A lysine on one strand of this target draws two partners from the starting binder: an aspartate that forms a salt bridge with it and a serine that hydrogen-bonds to it. Around it the target offers very different surfaces, with a helix rich in tyrosine on one side and strands carrying both greasy and charged side chains on the other. The target is a thioredoxin from Oceanotoga, a member of a family of small redox proteins, and the binder is a nanobody.

All structures and outcomes here are computed, not measured: they come from predicted complexes judged at the binding interface.

Target sequence: MNLKYFISENCGVCHAMEPKIKKIAEELKINFEVFEISKNKEISGQLLIFTVPVLILFNDNLEIKRWVRNFSMIELKKYLIDYKSYFI

Starting nanobody, the first baseline: QVQLQESGGGLVQAGGSLRLSCAASGTIIRFMDLGWYRQAPGKERELVAGIESGGSTDYADSVKGRFTISRDNAKNTVYLQMNSLKPEDTAVYYCAVLPSGGFGFLPTPRYWGQGTQVTVSS

Backbone model:
Amino acid sequence: MNLKYFISENCGVCHAMEPKIKKIAEELKINFEVFEISKNKEISGQLLIFTVPVLILFNDNLEIKRWVRNFSMIELKKYLIDYKSYFI
Amino acid sequence: QVQLQESGGGLVQAGGSLRLSCAASGTIIRFMDLGWYRQAPGKERELVAGIESGGSTDYADSVKGRFTISRDNAKNTVYLQMNSLKPEDTAVYYCAVLPSGGFGFLPTPRYWGQGTQVTVSS
Repeated sequence: MNLKYFISENCGVCHAMEPKIKKIAEELKINFEVFEISKNKEISGQLLIFTVPVLILFNDNLEIKRWVRNFSMIELKKYLIDYKSYFI
Repeated sequence: QVQLQESGGGLVQAGGSLRLSCAASGTIIRFMDLGWYRQAPGKERELVAGIESGGSTDYADSVKGRFTISRDNAKNTVYLQMNSLKPEDTAVYYCAVLPSGGFGFLPTPRYWGQGTQVTVSS
């Protein structure tokens, strides 16, 4: 179970949201990785990242859900708690 | 492995109804966005209905008011209720996991079913 977060260097929204998402991931003990799209063109292309920010929840290699650009931290945390508790 | 299996297709008279089912295995659909596509002979696949993990639904203009997408999370199954069927609804219908819930400019889905044929006769 891991979160992949896609950003660009000049994206203010990406930067503002990153510490909030990281805090949620740490609280829930979910792996969190950040990918700058210009430095990660292969994975960004394979996952069809057309805009930023994008956050993707994976279970192993299976994409479960993605959030694009503006999304609620409250709703994100609620979703992740529900998902994690379903398997535990 | 994620598997999606459609059923419920067949031959039906114009004005009739069909209910398609999509049984999923290897994943839990409760947390996913899913949709129904269709492909008529010689045409591209088109998204006709989508349902988000949170329950929001959306439809192509051509099927609004006639088709209803739903899910049963306990059965890990998505449904498409098709009413007031027309000959132009004739197609192979596919269930798919949507890359981001709903309509718009979207990437091609990564997980598809095998398809079920719907034929609407006049």

Residues are numbered sequentially along each chain, not by an antibody scheme. The lysine is Lys65, and its partners are Asp33 in CDR1 and Ser53 in CDR2. Also in CDR1, Phe31 sits among Tyr79, Asp82, Tyr83 and Tyr86, Arg30 pairs with Asp82, and Met32 rests on Leu62 and Ile64. CDR3 covers the region around Leu48, Glu63 and Arg66.

## Mutant 1: isoleucine 28 and phenylalanine 31 to leucine

Mutant isoleucine 28 to leucine with phenylalanine 31 to leucine; target binding is predicted to be greatly diminished. In the baseline, Ile28 lies against Tyr86 and Phe87, while Phe31 touches three tyrosines and Asp82 and its backbone hydrogen-bonds to Tyr79. The model finds no reliable placement for the mutant. Losing the aromatic ring at 31 may matter, but the pair cannot be separated. The baseline stays.

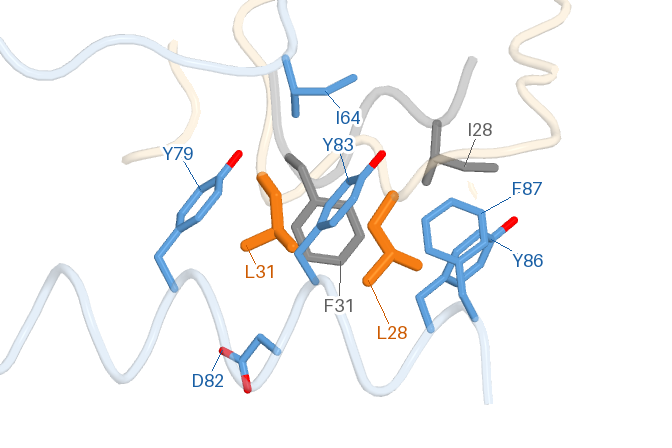
Close-up of isoleucine 28 to leucine and phenylalanine 31 to leucine, old side chains gray, new ones orange and target residues blue, including Tyr79, Asp82, Tyr83, Tyr86 and Phe87. Dashes in these pictures mark polar contacts in a single prediction; the text follows the consensus of the predictions, so the two can differ.

## Mutant 2: proline 99 to glutamate

For proline 99 to glutamate, the model expects binding to fall plainly. Pro99, in CDR3, only grazes Glu63 and Arg66 in the baseline. Glutamate brings a negative charge near both an acid and a base, and the mutant's pose is too uncertain to show which it meets. Repulsion from Glu63 is one possible reason. The baseline stays.

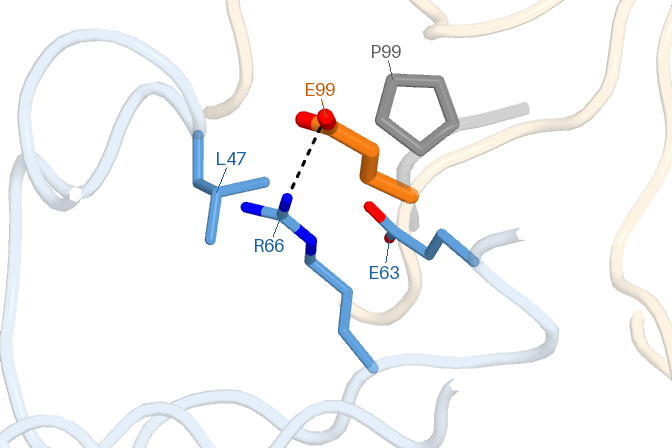
Close-up of proline 99 to glutamate, with target residues Leu47, Glu63 and Arg66.

## Mutant 3: phenylalanine 31 to arginine

The phenylalanine 31 to arginine variant is likely to bind the target far less avidly than the baseline. This mutation stands alone, so the predicted loss belongs to position 31. Phe31's ring sits against Tyr79, Tyr83 and Tyr86; arginine replaces it with a flexible, charged chain, which probably suits that aromatic setting poorly even with Asp82 nearby. No dependable pose results, and the baseline stays.

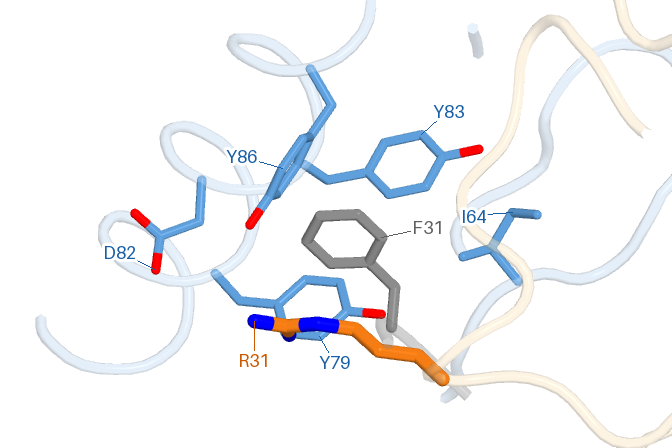
Close-up of phenylalanine 31 to arginine, with target residues Ile64, Tyr79, Asp82, Tyr83 and Tyr86.

## Mutant 4: methionine 32 to leucine, aspartate 33 to glutamate

Mutant methionine 32 to leucine with aspartate 33 to glutamate; the model has target binding greatly diminished. Met32 covers Leu62 and Ile64, and Asp33 holds Lys65 through a salt bridge. Both mutations look conservative, since one stays nonpolar and the other keeps its negative charge. Glutamate is longer, however, and may not fit where aspartate did. The mutant's placement is unreliable, and neither change can be blamed alone. The baseline stays.

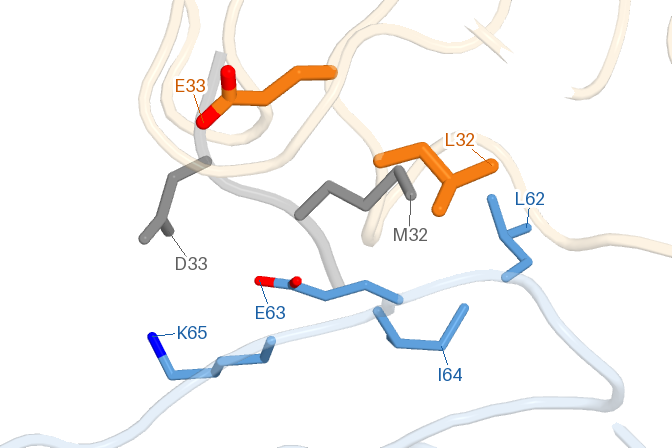
Close-up of methionine 32 to leucine and aspartate 33 to glutamate, with target residues Leu62, Glu63, Ile64 and Lys65.

## Mutant 5: phenylalanine 31 and arginine 110 to tyrosine

For phenylalanine 31 to tyrosine with arginine 110 to tyrosine, the model expects binding to fall sharply. Tyrosine keeps a ring at 31 but adds a polar hydroxyl. At 110, in CDR3, the mutation removes the positive charge that pairs with Glu63, a likely cost. With no trustworthy mutant pose, the two effects remain tangled. The baseline stays.

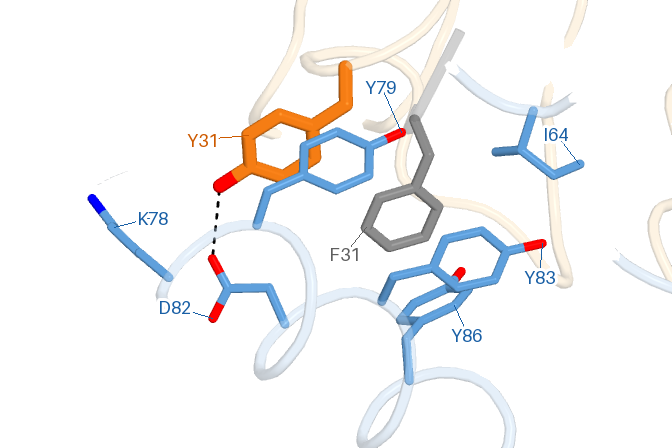
Close-up of phenylalanine 31 to tyrosine, with target residues Ile64, Lys78, Tyr79, Asp82, Tyr83 and Tyr86.

## Mutant 6: methionine 32 to tryptophan

The methionine 32 to tryptophan variant is likely to bind the target far less avidly than the baseline. Met32 lies on Leu62 and Ile64, so a nonpolar residue seems appropriate, yet tryptophan is much bulkier. Crowding is a reasonable inference, though the model offers no clear pose in which to see it. The baseline stays.

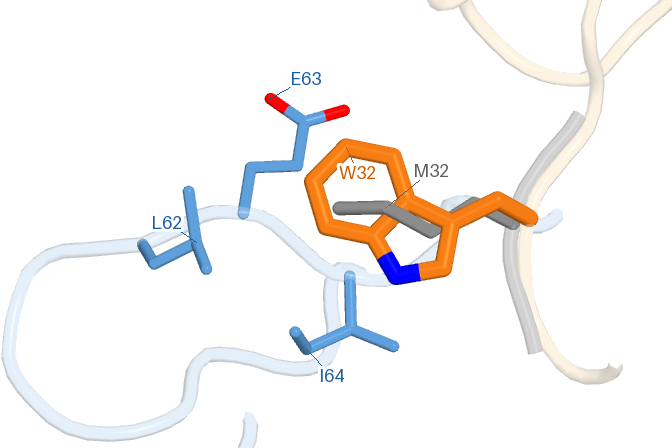
Close-up of methionine 32 to tryptophan, with target residues Leu62, Glu63 and Ile64.

## Mutant 7: serine 53 to methionine

Mutant serine 53 to methionine; target binding is predicted to be greatly diminished. Ser53, in CDR2, hydrogen-bonds to Lys65. Methionine is larger and its side chain is a poor hydrogen-bonding partner for a charged lysine, which probably explains the loss. The model cannot place the mutant with confidence, and the baseline stays.

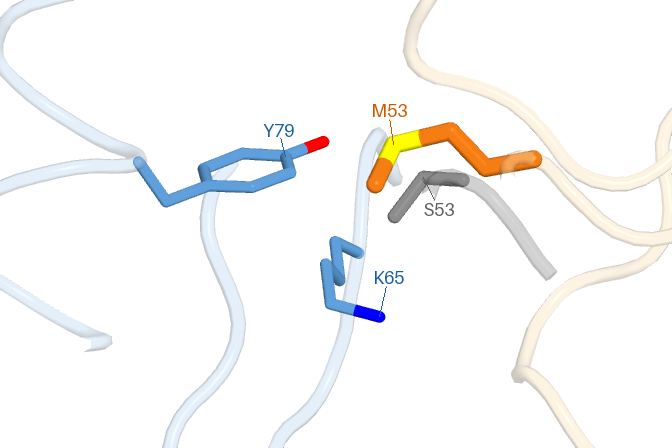
Close-up of serine 53 to methionine, with target residues Lys65 and Tyr79.

## Mutant 8: proline 99 to leucine, leucine 106 to aspartate, proline 109 to alanine

For proline 99 to leucine, leucine 106 to aspartate and proline 109 to alanine, the model expects binding to rise plainly. Leu99 now rests on Leu48 and Arg66, where Pro99 made only slight contact; its larger nonpolar surface may help. Positions 106 and 109 have no steady target contact before or after. There are costs too: Pro107 leaves Leu48, and Arg110 comes close to the like-charged Arg66. The three mutations share the credit, and this mutant becomes the baseline.

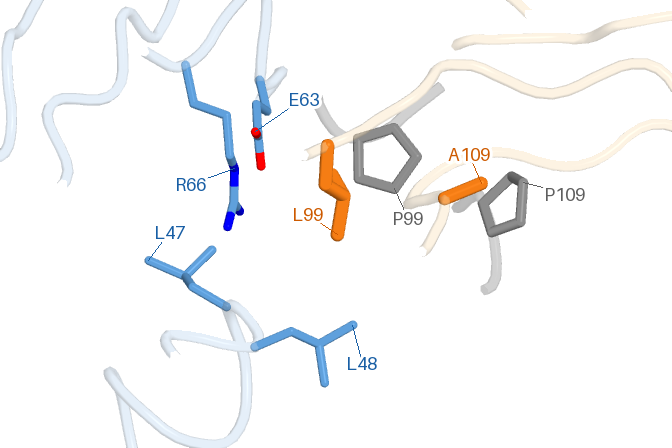
Close-up of proline 99 to leucine and proline 109 to alanine, with target residues Leu47, Leu48, Glu63 and Arg66.

## Mutant 9: isoleucine 28 to leucine, serine 100 to glycine

The isoleucine 28 to leucine, serine 100 to glycine variant is likely to bind the target about as well as the baseline. Leu28 keeps the contacts with Tyr86 and Phe87, as expected from a side chain of equal size and similar greasiness. Gly100 touches Arg66 as lightly as Ser100 did, and grazes Val68 as well. The baseline is kept.

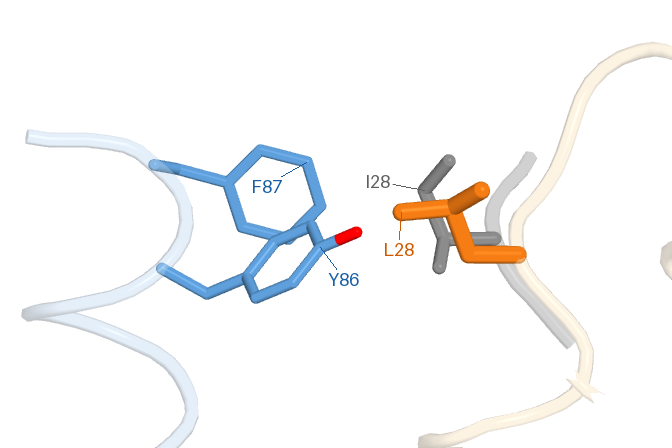
Close-up of isoleucine 28 to leucine, with target residues Tyr86 and Phe87.

## Mutant 10: tyrosine 111 to histidine

Mutant tyrosine 111 to histidine; target binding is predicted to be plainly enhanced. The local contacts would not suggest it: Tyr111 lies on Leu62 and its side chain hydrogen-bonds to the backbone of Glu63, whereas His111 only brushes Leu62. Elsewhere, Leu99 reaches Glu63, Thr108 settles on Leu48, and Arg110 is no longer crowded against Arg66. Relief of that like-charge contact may contribute. Ile28 loses Phe87. This mutant becomes the baseline.

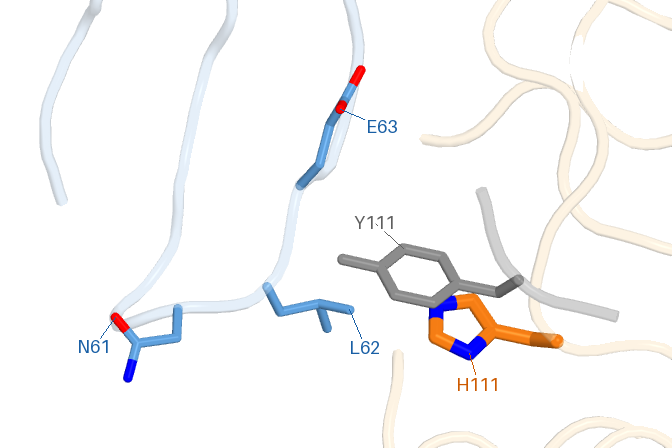
Close-up of tyrosine 111 to histidine, with target residues Asn61, Leu62 and Glu63.

## Mutant 11: leucine 99 to proline

For leucine 99 to proline, the model expects binding to fall sharply. This restores the starting residue at 99 while the other accepted mutations remain, so it tests Leu99 directly. Pro99 loses the contact with Glu63, and Phe105 leaves Val68. Arg110 regains its salt bridge with Glu63 and Ile28 regains Phe87, but these gains do not compensate. Proline's smaller, more rigid side chain probably covers less of the target. The baseline stays.

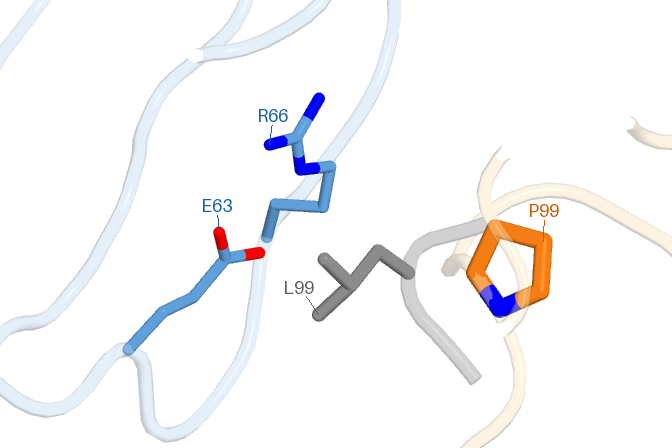
Close-up of leucine 99 to proline, with target residues Glu63 and Arg66.

## Mutant 12: glycine 26 to leucine, isoleucine 28 to alanine, phenylalanine 31 to tyrosine

The glycine 26 to leucine, isoleucine 28 to alanine, phenylalanine 31 to tyrosine variant is likely to bind the target far less avidly than the baseline. Tyr31 keeps every contact of Phe31 and adds hydrogen bonds to Asp82, so extra bonds do not guarantee a better prediction. Ala28 is small and only skims Tyr86, a plausible weakness. Residue 26 loses its slight touch on Leu62, and Phe105 leaves Val68. No single mutation can be blamed, and the baseline stays.

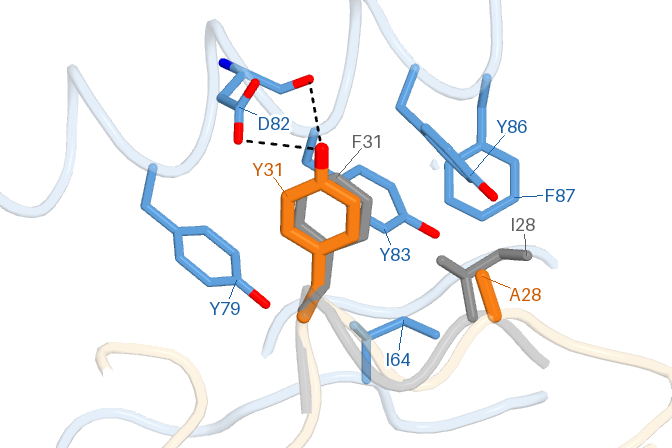
Close-up of isoleucine 28 to alanine and phenylalanine 31 to tyrosine, with target residues Ile64, Tyr79, Asp82, Tyr83, Tyr86 and Phe87.

## Mutant 13: glycine 101 to glutamate

Mutant glycine 101 to glutamate; the model has target binding plainly diminished. Gly101 lightly touches Arg66, Trp67 and Val68. Glu101 makes a fuller contact with Val68, but a charged side chain against a nonpolar one is probably a poor match. Phe105 gives up Val68, while Ile28 gains Phe87. The baseline stays.

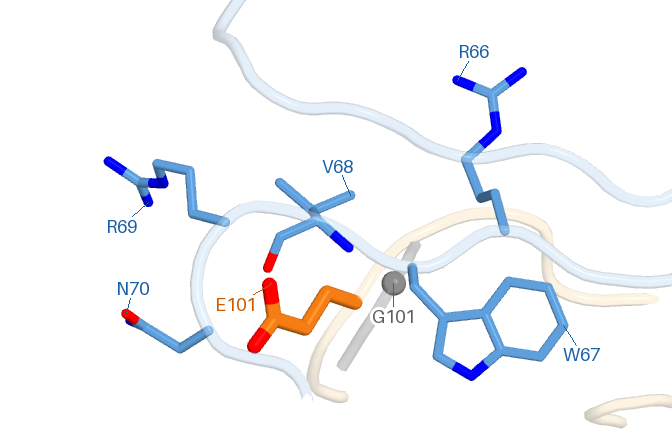
Close-up of glycine 101 to glutamate, with target residues Arg66, Trp67, Val68, Arg69 and Asn70.

## Mutant 14: glycine 26 to phenylalanine, phenylalanine 31 to methionine, methionine 32 to isoleucine

For glycine 26 to phenylalanine, phenylalanine 31 to methionine and methionine 32 to isoleucine, the model expects binding to fall sharply. Position 31 loses its ring beside the tyrosines, a likely cost, while 32 stays nonpolar but changes shape over Leu62 and Ile64. Gly26 had only a glancing contact with Leu62. The pose is unreliable, so the shares of blame are unknown. The baseline stays.

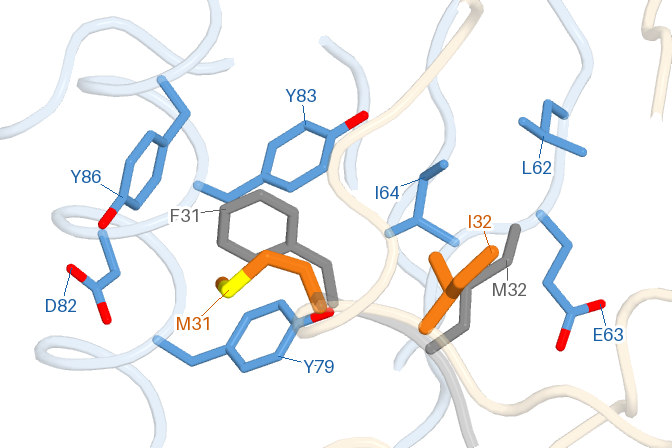
Close-up of phenylalanine 31 to methionine and methionine 32 to isoleucine, with target residues Leu62, Glu63, Ile64, Tyr79, Asp82, Tyr83 and Tyr86.

## Mutant 15: threonine 27 to aspartate, phenylalanine 31 to leucine, phenylalanine 105 to histidine

The threonine 27 to aspartate, phenylalanine 31 to leucine, phenylalanine 105 to histidine variant is likely to bind the target far less avidly than the baseline. Thr27 skims Leu62 and Ile64, where a charge probably fits badly. Phe31 again gives up its ring, and Phe105 had rested on Val68 and Arg69. The model reaches no settled pose, leaving the causes combined. The baseline stays.

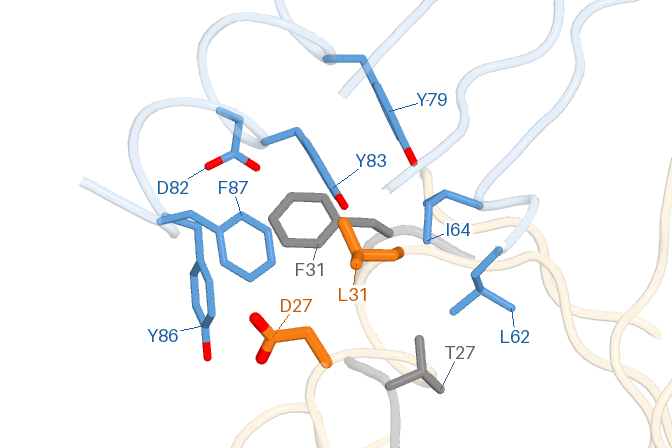
Close-up of threonine 27 to aspartate and phenylalanine 31 to leucine, the variant laid onto the earlier design's pose, with target residues including Leu62, Ile64, Tyr79 and Tyr83.

## Mutant 16: threonine 27 to phenylalanine, leucine 99 to glycine, phenylalanine 105 to glutamine

Mutant threonine 27 to phenylalanine, leucine 99 to glycine and phenylalanine 105 to glutamine; target binding is predicted to be greatly diminished. Glycine has no side chain to replace Leu99's contact with Glu63, which may account for part of the loss. Glutamine also puts a polar group where Phe105 met Val68 and Arg69. The mutant's placement is doubtful, and the baseline stays.

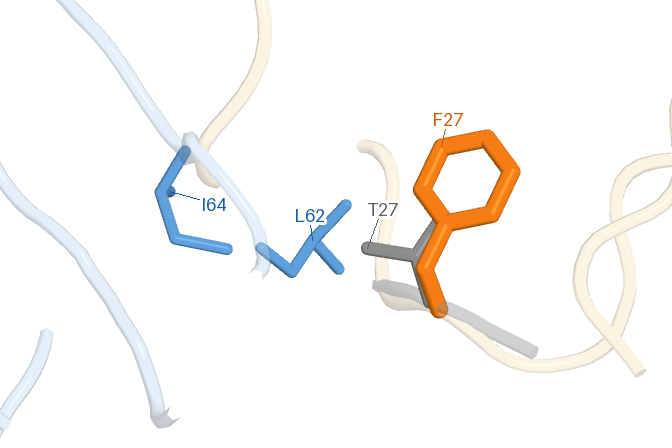
Close-up of threonine 27 to phenylalanine, the variant laid onto the earlier design's pose, with target residues Leu62 and Ile64.

## Mutant 17: leucine 34 to phenylalanine, phenylalanine 105 to proline, arginine 110 to serine

For leucine 34 to phenylalanine, phenylalanine 105 to proline and arginine 110 to serine, the model expects binding to fall plainly. Pro105 loses Val68 and Arg69, perhaps because it is smaller than phenylalanine. Ser110 loses faint contacts with Gln46 and Leu48, and Met32 lets go of Leu62. Residue 34 has no steady target contact in either version. Ile28 gains Phe87, but the baseline stays.

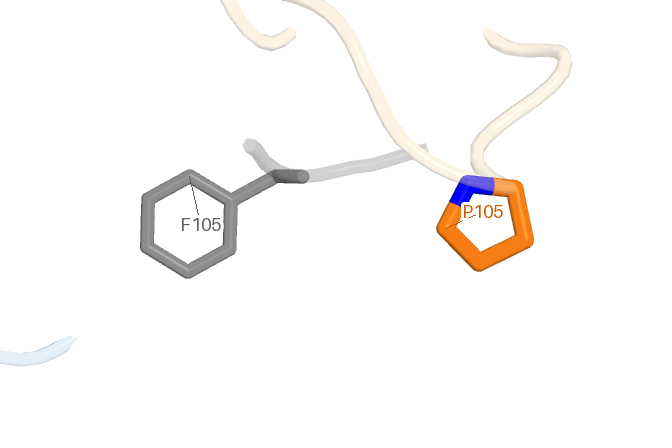
Close-up of phenylalanine 105 to proline, the old binder laid onto the new pose, with no target residue close enough to be drawn.

## Mutant 18: serine 100 to glycine, threonine 108 to isoleucine

The serine 100 to glycine, threonine 108 to isoleucine variant is likely to bind the target more avidly than the baseline, by a plain margin. Ile108 stays on Leu48, and its greater nonpolar surface probably suits that leucine better than threonine's. Gly100 keeps its light touch on Arg66 and Val68. Phe105 loses Val68 without spoiling the result. The two mutations arrive together, so the credit is shared. This mutant becomes the baseline.

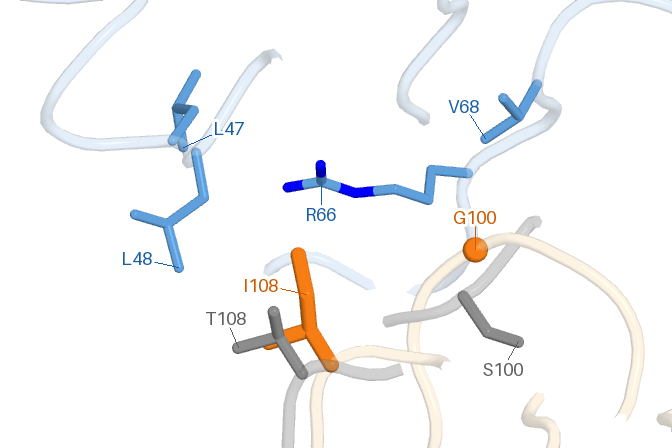
Close-up of serine 100 to glycine and threonine 108 to isoleucine, with target residues Leu47, Leu48, Arg66 and Val68.

## Mutant 19: phenylalanine 31 to arginine, serine 53 to alanine

Mutant phenylalanine 31 to arginine with serine 53 to alanine; the model has target binding greatly diminished. Arginine at 31 was already predicted to be harmful alone, and it again replaces the ring among the tyrosines. Alanine cannot supply the side-chain hydrogen bond that Ser53 makes to Lys65, but its separate effect is hidden here. No convincing pose emerges, and the baseline stays.

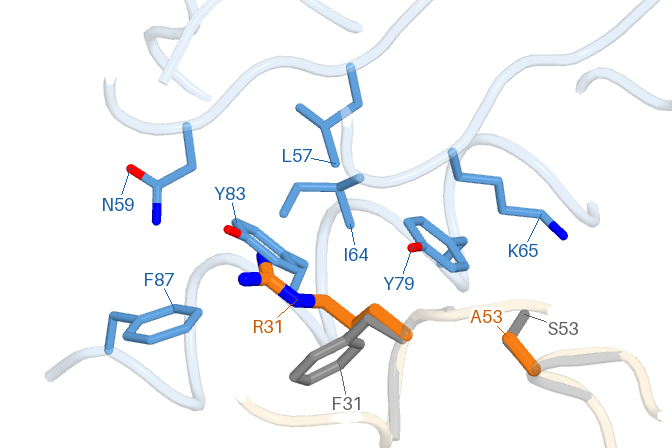
Close-up of phenylalanine 31 to arginine and serine 53 to alanine, the variant laid onto the earlier design's pose, with target residues including Lys65, Tyr79 and Tyr83.

## The overall best

Mutant 18 is the overall best, predicted to bind far better than the starting nanobody. It carries leucine 99, glycine 100, aspartate 106, isoleucine 108, alanine 109 and histidine 111.

Final nanobody sequence: QVQLQESGGGLVQAGGSLRLSCAASGTIIRFMDLGWYRQAPGKERELVAGIESGGSTDYADSVKGRFTISRDNAKNTVYLQMNSLKPEDTAVYYCAVLLGGGFGFDPIARHWGQGTQVTVSS

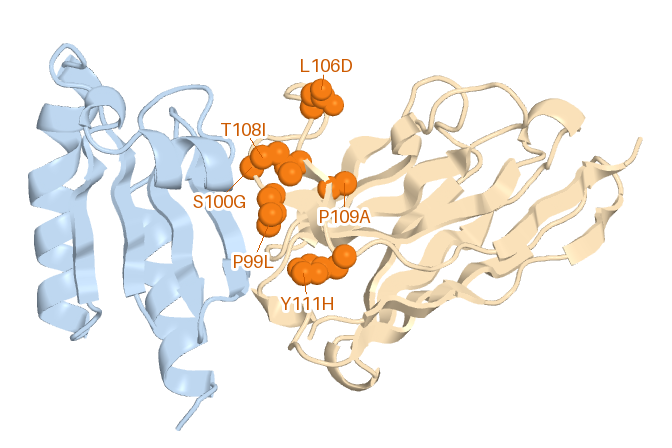
The whole final complex, target pale blue and binder pale orange, with side chains that differ from the start as orange spheres.

## What this target wants from a binder

The predictions favor keeping CDR1 and CDR2 largely intact. Position 31 favors phenylalanine among Tyr79, Tyr83 and Tyr86: every replacement fares far worse, though only arginine is tested alone. Position 32 favors methionine over Leu62 and Ile64; tryptophan fails alone, while leucine and isoleucine fail only in company. Position 28 tolerates leucine in one pairing, and alanine remains suspect.

Around Lys65, the predictions favor a short acid at 33 and a small hydrogen-bonding residue at 53. Methionine at 53 is a clear choice to avoid; glutamate at 33 and alanine at 53 are less certain, having been tried only with other mutations.

CDR3 has more room for improvement. Leucine at 99 is favored beside Glu63 and Arg66, with direct support from the return to proline. A nonpolar residue such as isoleucine at 108 appears to suit Leu48, although glycine 100 came with it. Histidine at 111 is favored on its own, for reasons the contacts only partly explain. Glutamate is best avoided at 101 and, judging from the starting background, at 99. The wider lesson is to protect the aromatic and Lys65 contacts, add nonpolar surface where CDR3 meets the target, and remember that a longer list of contacts is only a clue and does not ensure a better predicted result.